How does a small protein grip a surface where acidic and basic side chains mingle with histidines and nonpolar groups? That is the problem posed by this site on a bacterial DinB-like domain-containing protein, the target of an 85-residue minibinder. All structures and outcomes here are computed, not measured.

Target sequence: MTIDERQALIEQYKAGYDEVVESLRGLSEDELSAHPIEGKWSAREIVHHLADSESTSAIRLRKLFVEDQPQIQGYDEAEFARRLKYNERPIAPALAAFHAARETTAQILPLLSDEDFSREGTHTESGRYTIEDWLRIYAAHAHNHAAQIRRLREALKRQ

Starting binder: GLIPVTSTDPAELLANIDVQEKVVRELREKSEDDDDILLALMGKAQSARSALKANEGKGDMAVLQAIFDDLASVNADLEEVQKKV

Predicted starting complex, target first:
């Protein structure tokens, strides 16, 4: 990974919160909970997923930096959404948790040397997992979900 | 579909990466929203692409072998995810 590529990914990571907030603009409480696309999460579920996923990612980065060969535990996102009642809880605390975890993690990224981005652990499902892998995953994650929310908005307009 | 990872030739590794990214995107469209495994596999494919590009013209066999191993692992994991769908 080049220095320019790394810096672009870090900027993409930092930009994700604002894009998610923008994608939610103007949605009513009923629209947040709606399932306009069969088999896909509501916008409310996506926001709670972002909060829990970001908390997980924050610990993953810290363990990859601090520990030698850490295990990166996978989890069942669909089961979390169902059992933790993602479609029944207010989004404001989830947005706050997502934002804060990302802000504190963004403070850590400049501390990493070039060599630190090759630090690795073992993901329980995907195997070898580096800090470079982590950055690529989470730089894209919020933007992918913002795009998903925009697709839900388009589907709501057709109803 | 997925192509076997059988060579450290850069052109073949690149072809494997292109197919893997396409398969991940297709599986994400069909599955329930955001799957931790699919997100991790996309990240690994993208990291392999970056490493392959950085090794262009250098011919570092240790780098090519590491890419080969990662892509073989990604193939195996994608095959398992395809069975669940």
């Amino acid at each position: 990974m080049t220095i320019d590529e790394r810096q672009a990914l870090i900027e993409q990571y930092k930009a994700g919160y604002d894009e998610v907030v923008e994608s939610l603009r103007g949605l009513s409480e009923d629209e947040l909970s709606a399932h306009p696309i069969e088999g896909k999460w509501s916008a409310r579920e996506i926001v709670h997923h972002l909060a829990d996923s970001e908390s997980t990612s924050a610990i993953r980065l810290r363990k990859l930096f601090v520990e030698d060969q850490p295990q990166i535990q996978g989890y069942d996102e669909a089961e979390f959404a169902r059992r933790l009642k993602y479609n029944e809880r207010p989004i404001a605390p989830a947005l706050a948790a997502f934002h804060a975890a990302r802000e504190t993690t963004a403070q850590i990224l400049p501390l990493l040397s070039d060599e630190d981005f090759s630090r690795e652990g073992t993901h329980t499902e995907s195997g070898r997992y580096t800090i470079e892998d982590w950055l690529r995953i989470y730089a894209a994650h919020a933007h992918n979900h913002a795009a998903q929310i925009r697709r839900l908005r388009e589907a709501l307009k057709r109803q | 579909g997925l192509i076997p990872v059988t060579s450290t030739d850069p052109a073949e590794l690149l072809a494997n990466i292109d197919v893997q990214e396409k398969v991940v995107r297709e599986l994400r469209e069909k599955s329930e929203d955001d799957d931790d495994i699919l997100l991790a596999l996309m990240g690994k494919a993208q990291s392999a692409r970056s490493a392959l590009k950085a090794n262009e013209g250098k011919g570092d066999m240790a780098v090519l072998q590491a890419i080969f191993d990662d892509l073989a692992s990604v193939n195996a994991d994608l095959e398992e995810v395809q069975k669940k769908v």

Each mutant is made from, and compared with, the best design so far, called the reference.

Q: In binder helix 2, Asp36 forms a salt bridge with target Arg60, hydrogen-bonds to His123 and rests against Tyr75 and Glu77. Does D36R change the predicted hold?

A: Yes, it weakens, and the reference stays. The mutant cannot be placed reliably, but arginine would presumably repel target Arg60.

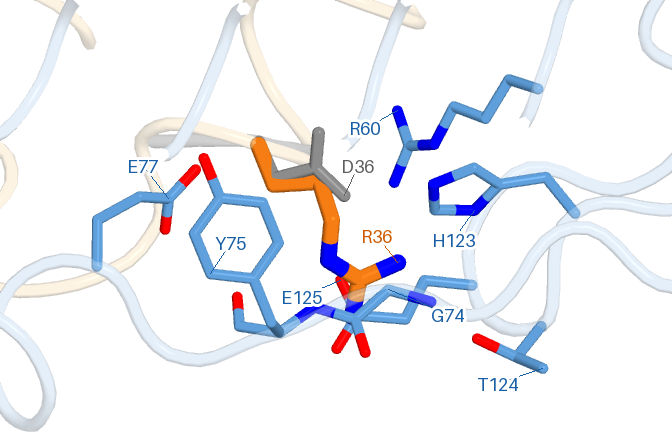
D36R overlaid on the reference pose near target Arg60, Tyr75, Glu77 and His123, with the old side chain gray, the new orange and target residues blue. In every panel, a dashed line is a polar contact in that particular model; the text counts only contacts that most of the models share.

Q: Binder Leu39 in helix 2 lies against target Ile137 and His141, while binder Asp70 in helix 3 pairs with target Arg128. How would you categorise L39Y with D70T?

A: Strongly affinity-reducing, by prediction, so neither is kept. No dependable bound structure emerges. Tyrosine may crowd the site, or the lost charge may matter.

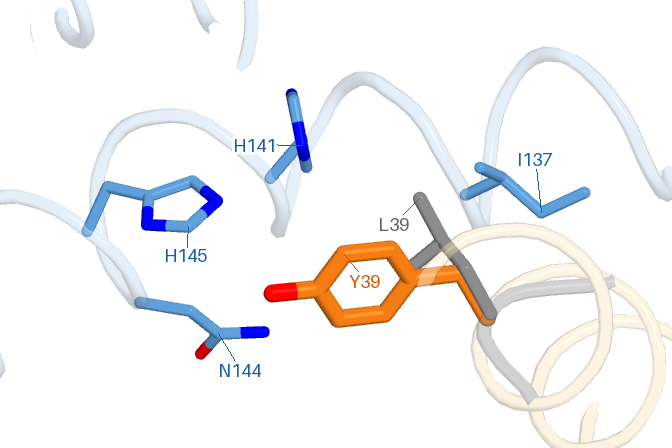
L39Y overlaid on the reference pose near target Ile137, His141, Asn144 and His145.

Q: In the binder loop before helix 2, Glu32 grazes target Gly39 and Asp34 leans on target His145. Should I worry about E32D with D34R?

A: No, predicted binding improves greatly, and this mutant becomes the reference. Asp32 nestles against target Lys40 and Trp41, forming a salt bridge to the lysine and hydrogen bonds to the Trp41 backbone and Gln148. Arg34 pairs with target Glu125, and binder Asp35 gains a hydrogen bond to target His49. Better charge matching probably helps, though neither edit can be credited alone.

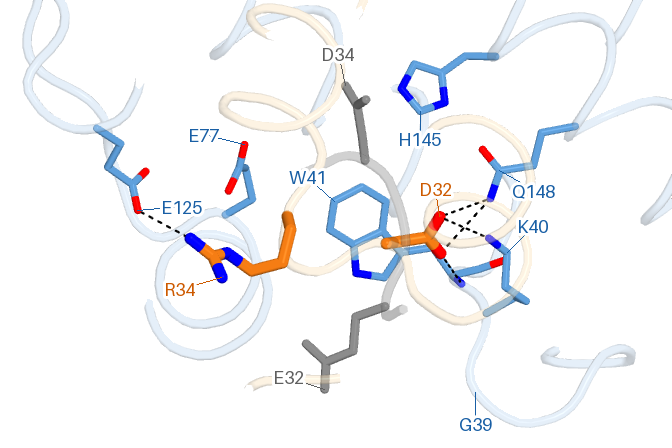
E32D and D34R among target Lys40, Trp41, Glu125, His145 and Gln148.

Q: Binder Asp36 still engages target Arg60, Tyr75 and His123. If we swap in D36W, is the modelled grip any different?

A: Yes, it is much poorer, and Asp36 stays. There is no trustworthy pose, but a bulky, neutral ring is unlikely to replace a compact carboxylate beside target Arg60.

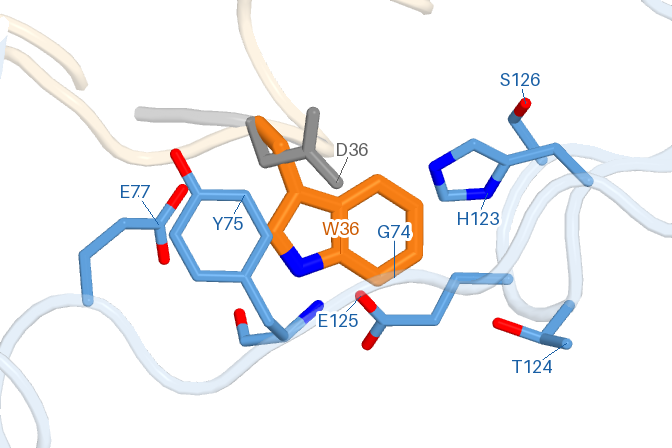
D36W overlaid on the reference pose near target Tyr75, Glu77, His123 and Glu125.

Q: Binder Leu39 contacts target Ile137 and His141, while binder Asp77 in helix 3 just reaches target Glu125 and Ser126. Where does L39N with D77L fall?

A: It is predicted to enhance affinity, and both edits carry forward. Leu77 settles against target Ser126, while Asn39 only brushes the old leucine's partners. Some polar links disappear, including binder Asp70's salt bridge. Leu77's packing, or removing an acid near target Glu125, might outweigh those losses, but the two edits' effects cannot be separated.

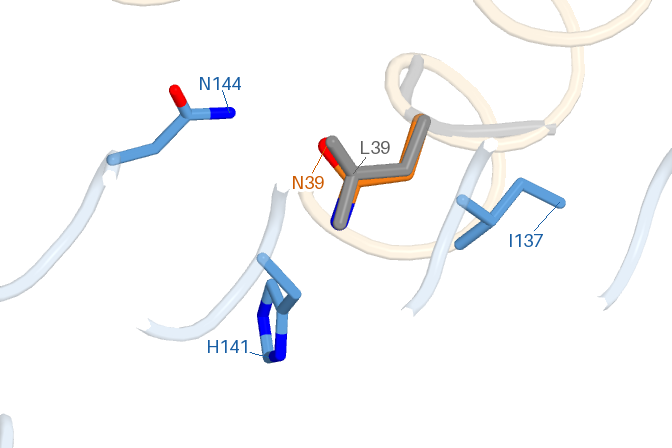
L39N beside target Ile137, His141 and Asn144.

Q: Ser47 in binder helix 2 hydrogen-bonds to target Glu132, Asp133 and Arg136. Is S47E cause for concern?

A: Yes, binding is predicted to worsen, so serine remains. Glutamate touches target Glu132 but loses those hydrogen bonds, and its negative charge is probably repelled by Glu132 and Asp133.

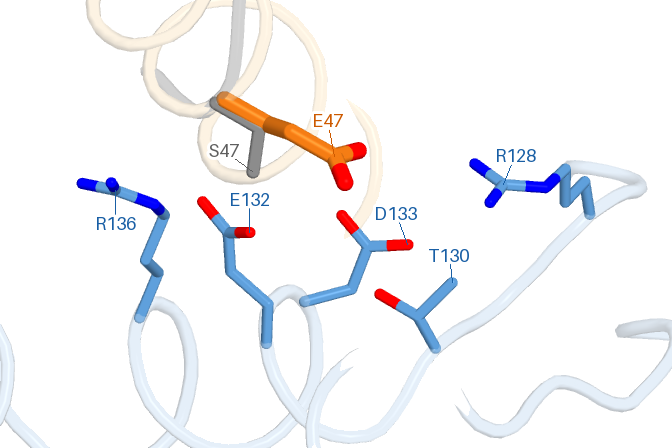
S47E near target Glu132, Asp133 and Arg136.

Q: One turn along, binder Ser50 hydrogen-bonds to target Glu5 and Arg136. Would S50W alter the hold?

A: Yes, it is expected to loosen, and the edit is dropped. Tryptophan lies against both partners without hydrogen-bonding to them, apparently a poor trade beside two charged groups.

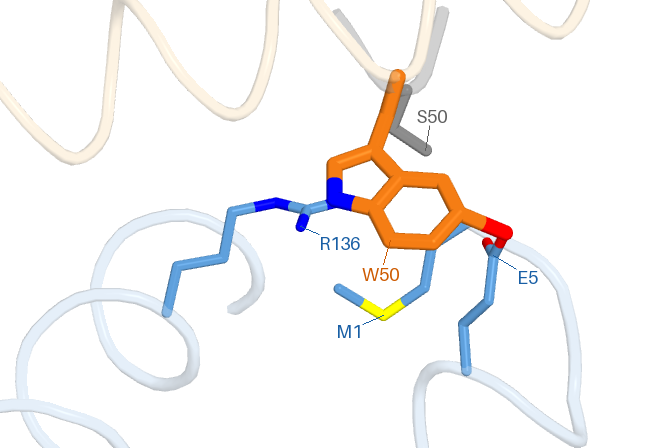
S50W beside target Met1, Glu5 and Arg136.

Q: Binder loop residue Asp33 sits near another acid, target Asp76. How should D33A be classed?

A: Affinity-neutral in the prediction, so the reference stands. Alanine removes the like charge and lightly touches target Glu77 and Ala78. Perhaps the repulsion is mild, or small contact changes elsewhere offset its removal.

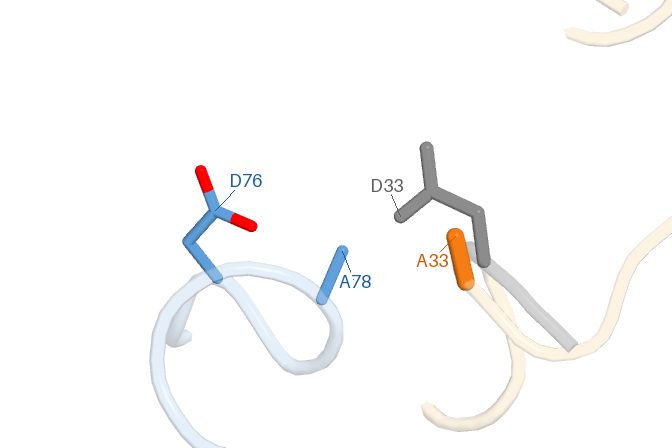
D33A near target Asp76 and Ala78.

Q: Asp32 ties the binder loop to target Lys40, Trp41 and Gln148. Should D32H worry me?

A: Yes, predicted binding falls sharply, and Asp32 is retained. Histidine still rests on target Lys40, but the salt bridge and both hydrogen bonds vanish, suggesting that the carboxylate holds this network together.

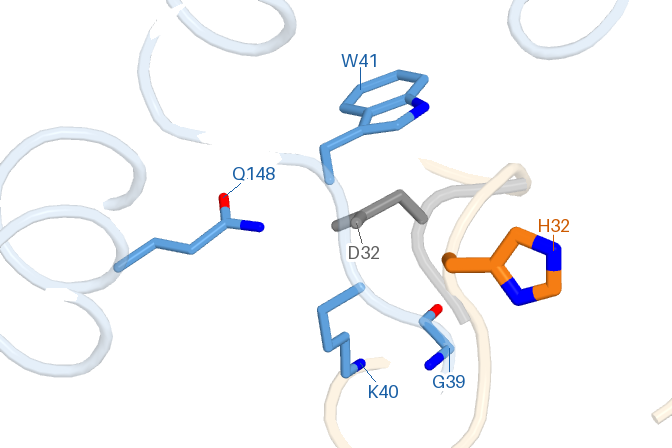
D32H among target Gly39, Lys40, Trp41 and Gln148.

Q: Binder Asp32 has those same partners, and binder Ser50 bonds to target Glu5 and Arg136. Does D32E with S50P hold any differently?

A: Yes, the computed hold is far weaker, and neither edit stays. Glu32 keeps the links to target Lys40 and Gln148 but misses the Trp41 backbone hydrogen bond. Pro50 loses both of serine's bonds. The longer acid may fit poorly, proline may distort helix 2, or both.

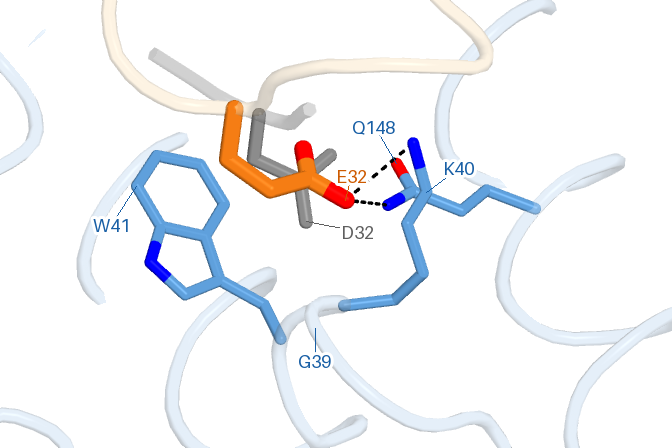
D32E among target Gly39, Lys40, Trp41 and Gln148.

Q: Ile37 in binder helix 2 rests against target Glu125 and Ser126. Which category fits I37V?

A: Affinity-neutral, as modelled, and the reference is unchanged. Valine, one carbon smaller, makes only glancing contact, so the extra packing seems to contribute little.

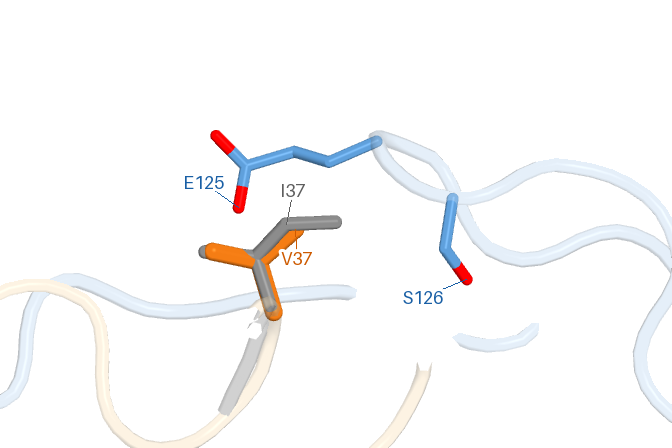
I37V beside target Glu125 and Ser126.

Q: Ala40 in binder helix 2 scarcely reaches target Ser126 and Ile137. Is A40I likely to hurt?

A: No, it is predicted to strengthen binding, and it joins the reference. Isoleucine fits against target His123, Ser126, Tyr129 and Ile137, probably filling space that alanine leaves empty. Binder Lys44 also gains a salt bridge to target Asp133, which loses its hydrogen bond to binder Ser47.

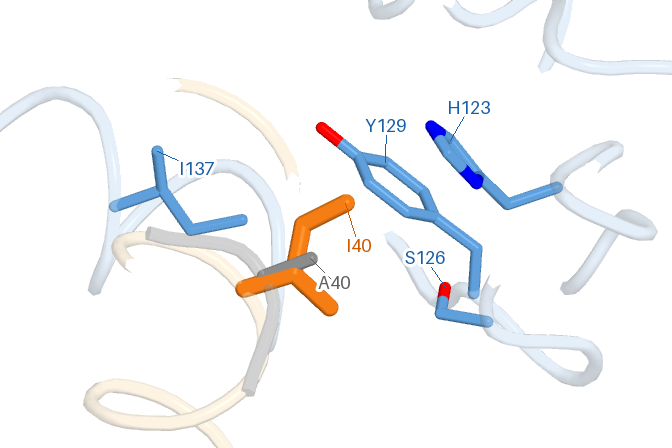
A40I among target His123, Ser126, Tyr129 and Ile137.

Q: Gly43, also in binder helix 2, makes faint contact with target Arg136. Does G43A change the grip?

A: Yes, the predicted grip improves, giving a new reference. The added methyl meets target Ile137, as binder Asn39 now does, although binder Ser50 loses its bond to target Arg136. Nonpolar contact and alanine's greater preference for helices could both contribute.

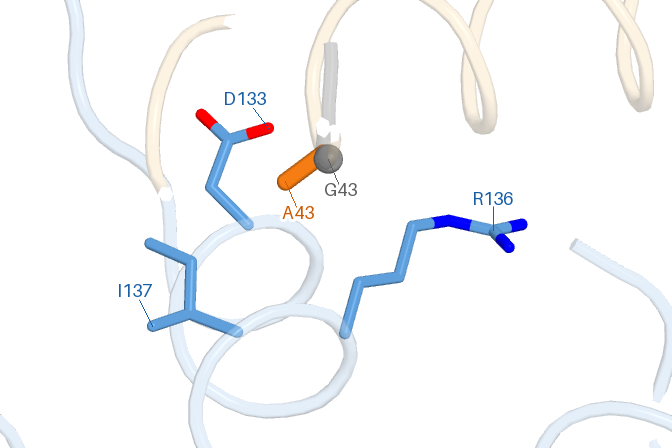
G43A near target Asp133, Arg136 and Ile137.

Q: Asp35, at the start of binder helix 2, hydrogen-bonds to target His49, His141 and His145, while binder Ser50 bonds to target Glu5. How does D35K with S50R rate?

A: It is predicted to reduce affinity greatly, and both edits are set aside. Arg50 gains a salt bridge with target Glu5. Lys35 still touches the target but loses the histidine hydrogen bonds and brings positive charge near target Lys40. That is a plausible cause, though an effect of Arg50 cannot be excluded.

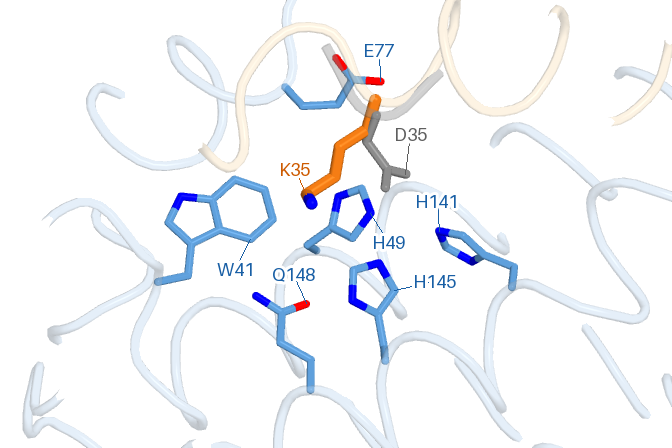
D35K among target Trp41, His49, Glu77, His141 and His145.

Q: Binder Asn39 lies against target Ile137. Need I worry about N39S?

A: No, predicted binding is about the same, and the reference keeps Asn39. Serine also contacts target Ile137, suggesting that either small side chain suffices.

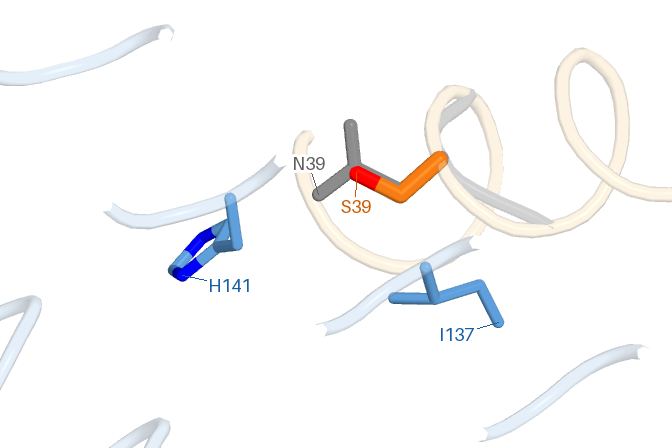
N39S beside target Ile137 and His141.

The best design overall carries E32D, D34R, L39N, A40I, G43A and D77L. It ranks far above the start, with a confidently predicted interface.

Final binder: GLIPVTSTDPAELLANIDVQEKVVRELREKSDDRDDILNILMAKAQSARSALKANEGKGDMAVLQAIFDDLASVNALLEEVQKKV

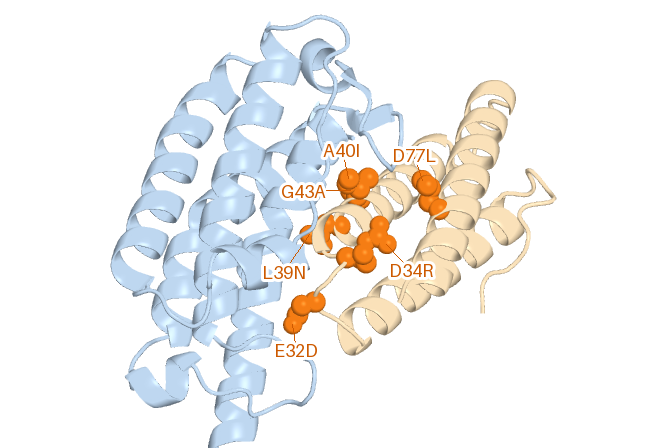
The whole final complex, with the target pale blue, the binder pale orange and side chains that differ from the start as orange spheres.

Q: What does this target want from a binder?

A: The predictions favor short acids around the start of binder helix 2: Asp32 for target Lys40, Trp41 and Gln148, Asp36 for target Arg60 and His123, and probably Asp35 for the target's histidines. Further along, they favor nonpolar packing against target Ile137 from binder Ile40 and Ala43, then small hydrogen-bonding serines at 47 and 50. Binder Arg34 facing target Glu125 and binder Leu77 facing target Ser126 look useful, though each comes paired with another edit. Binder positions 33, 37 and 39 tolerate modest changes.

They disfavor arginine or tryptophan at binder position 36, histidine at 32, glutamate at 47 and tryptophan at 50. Paired edits also suggest, less certainly, avoiding Glu32, Lys35, Tyr39 and Pro50 in the binder.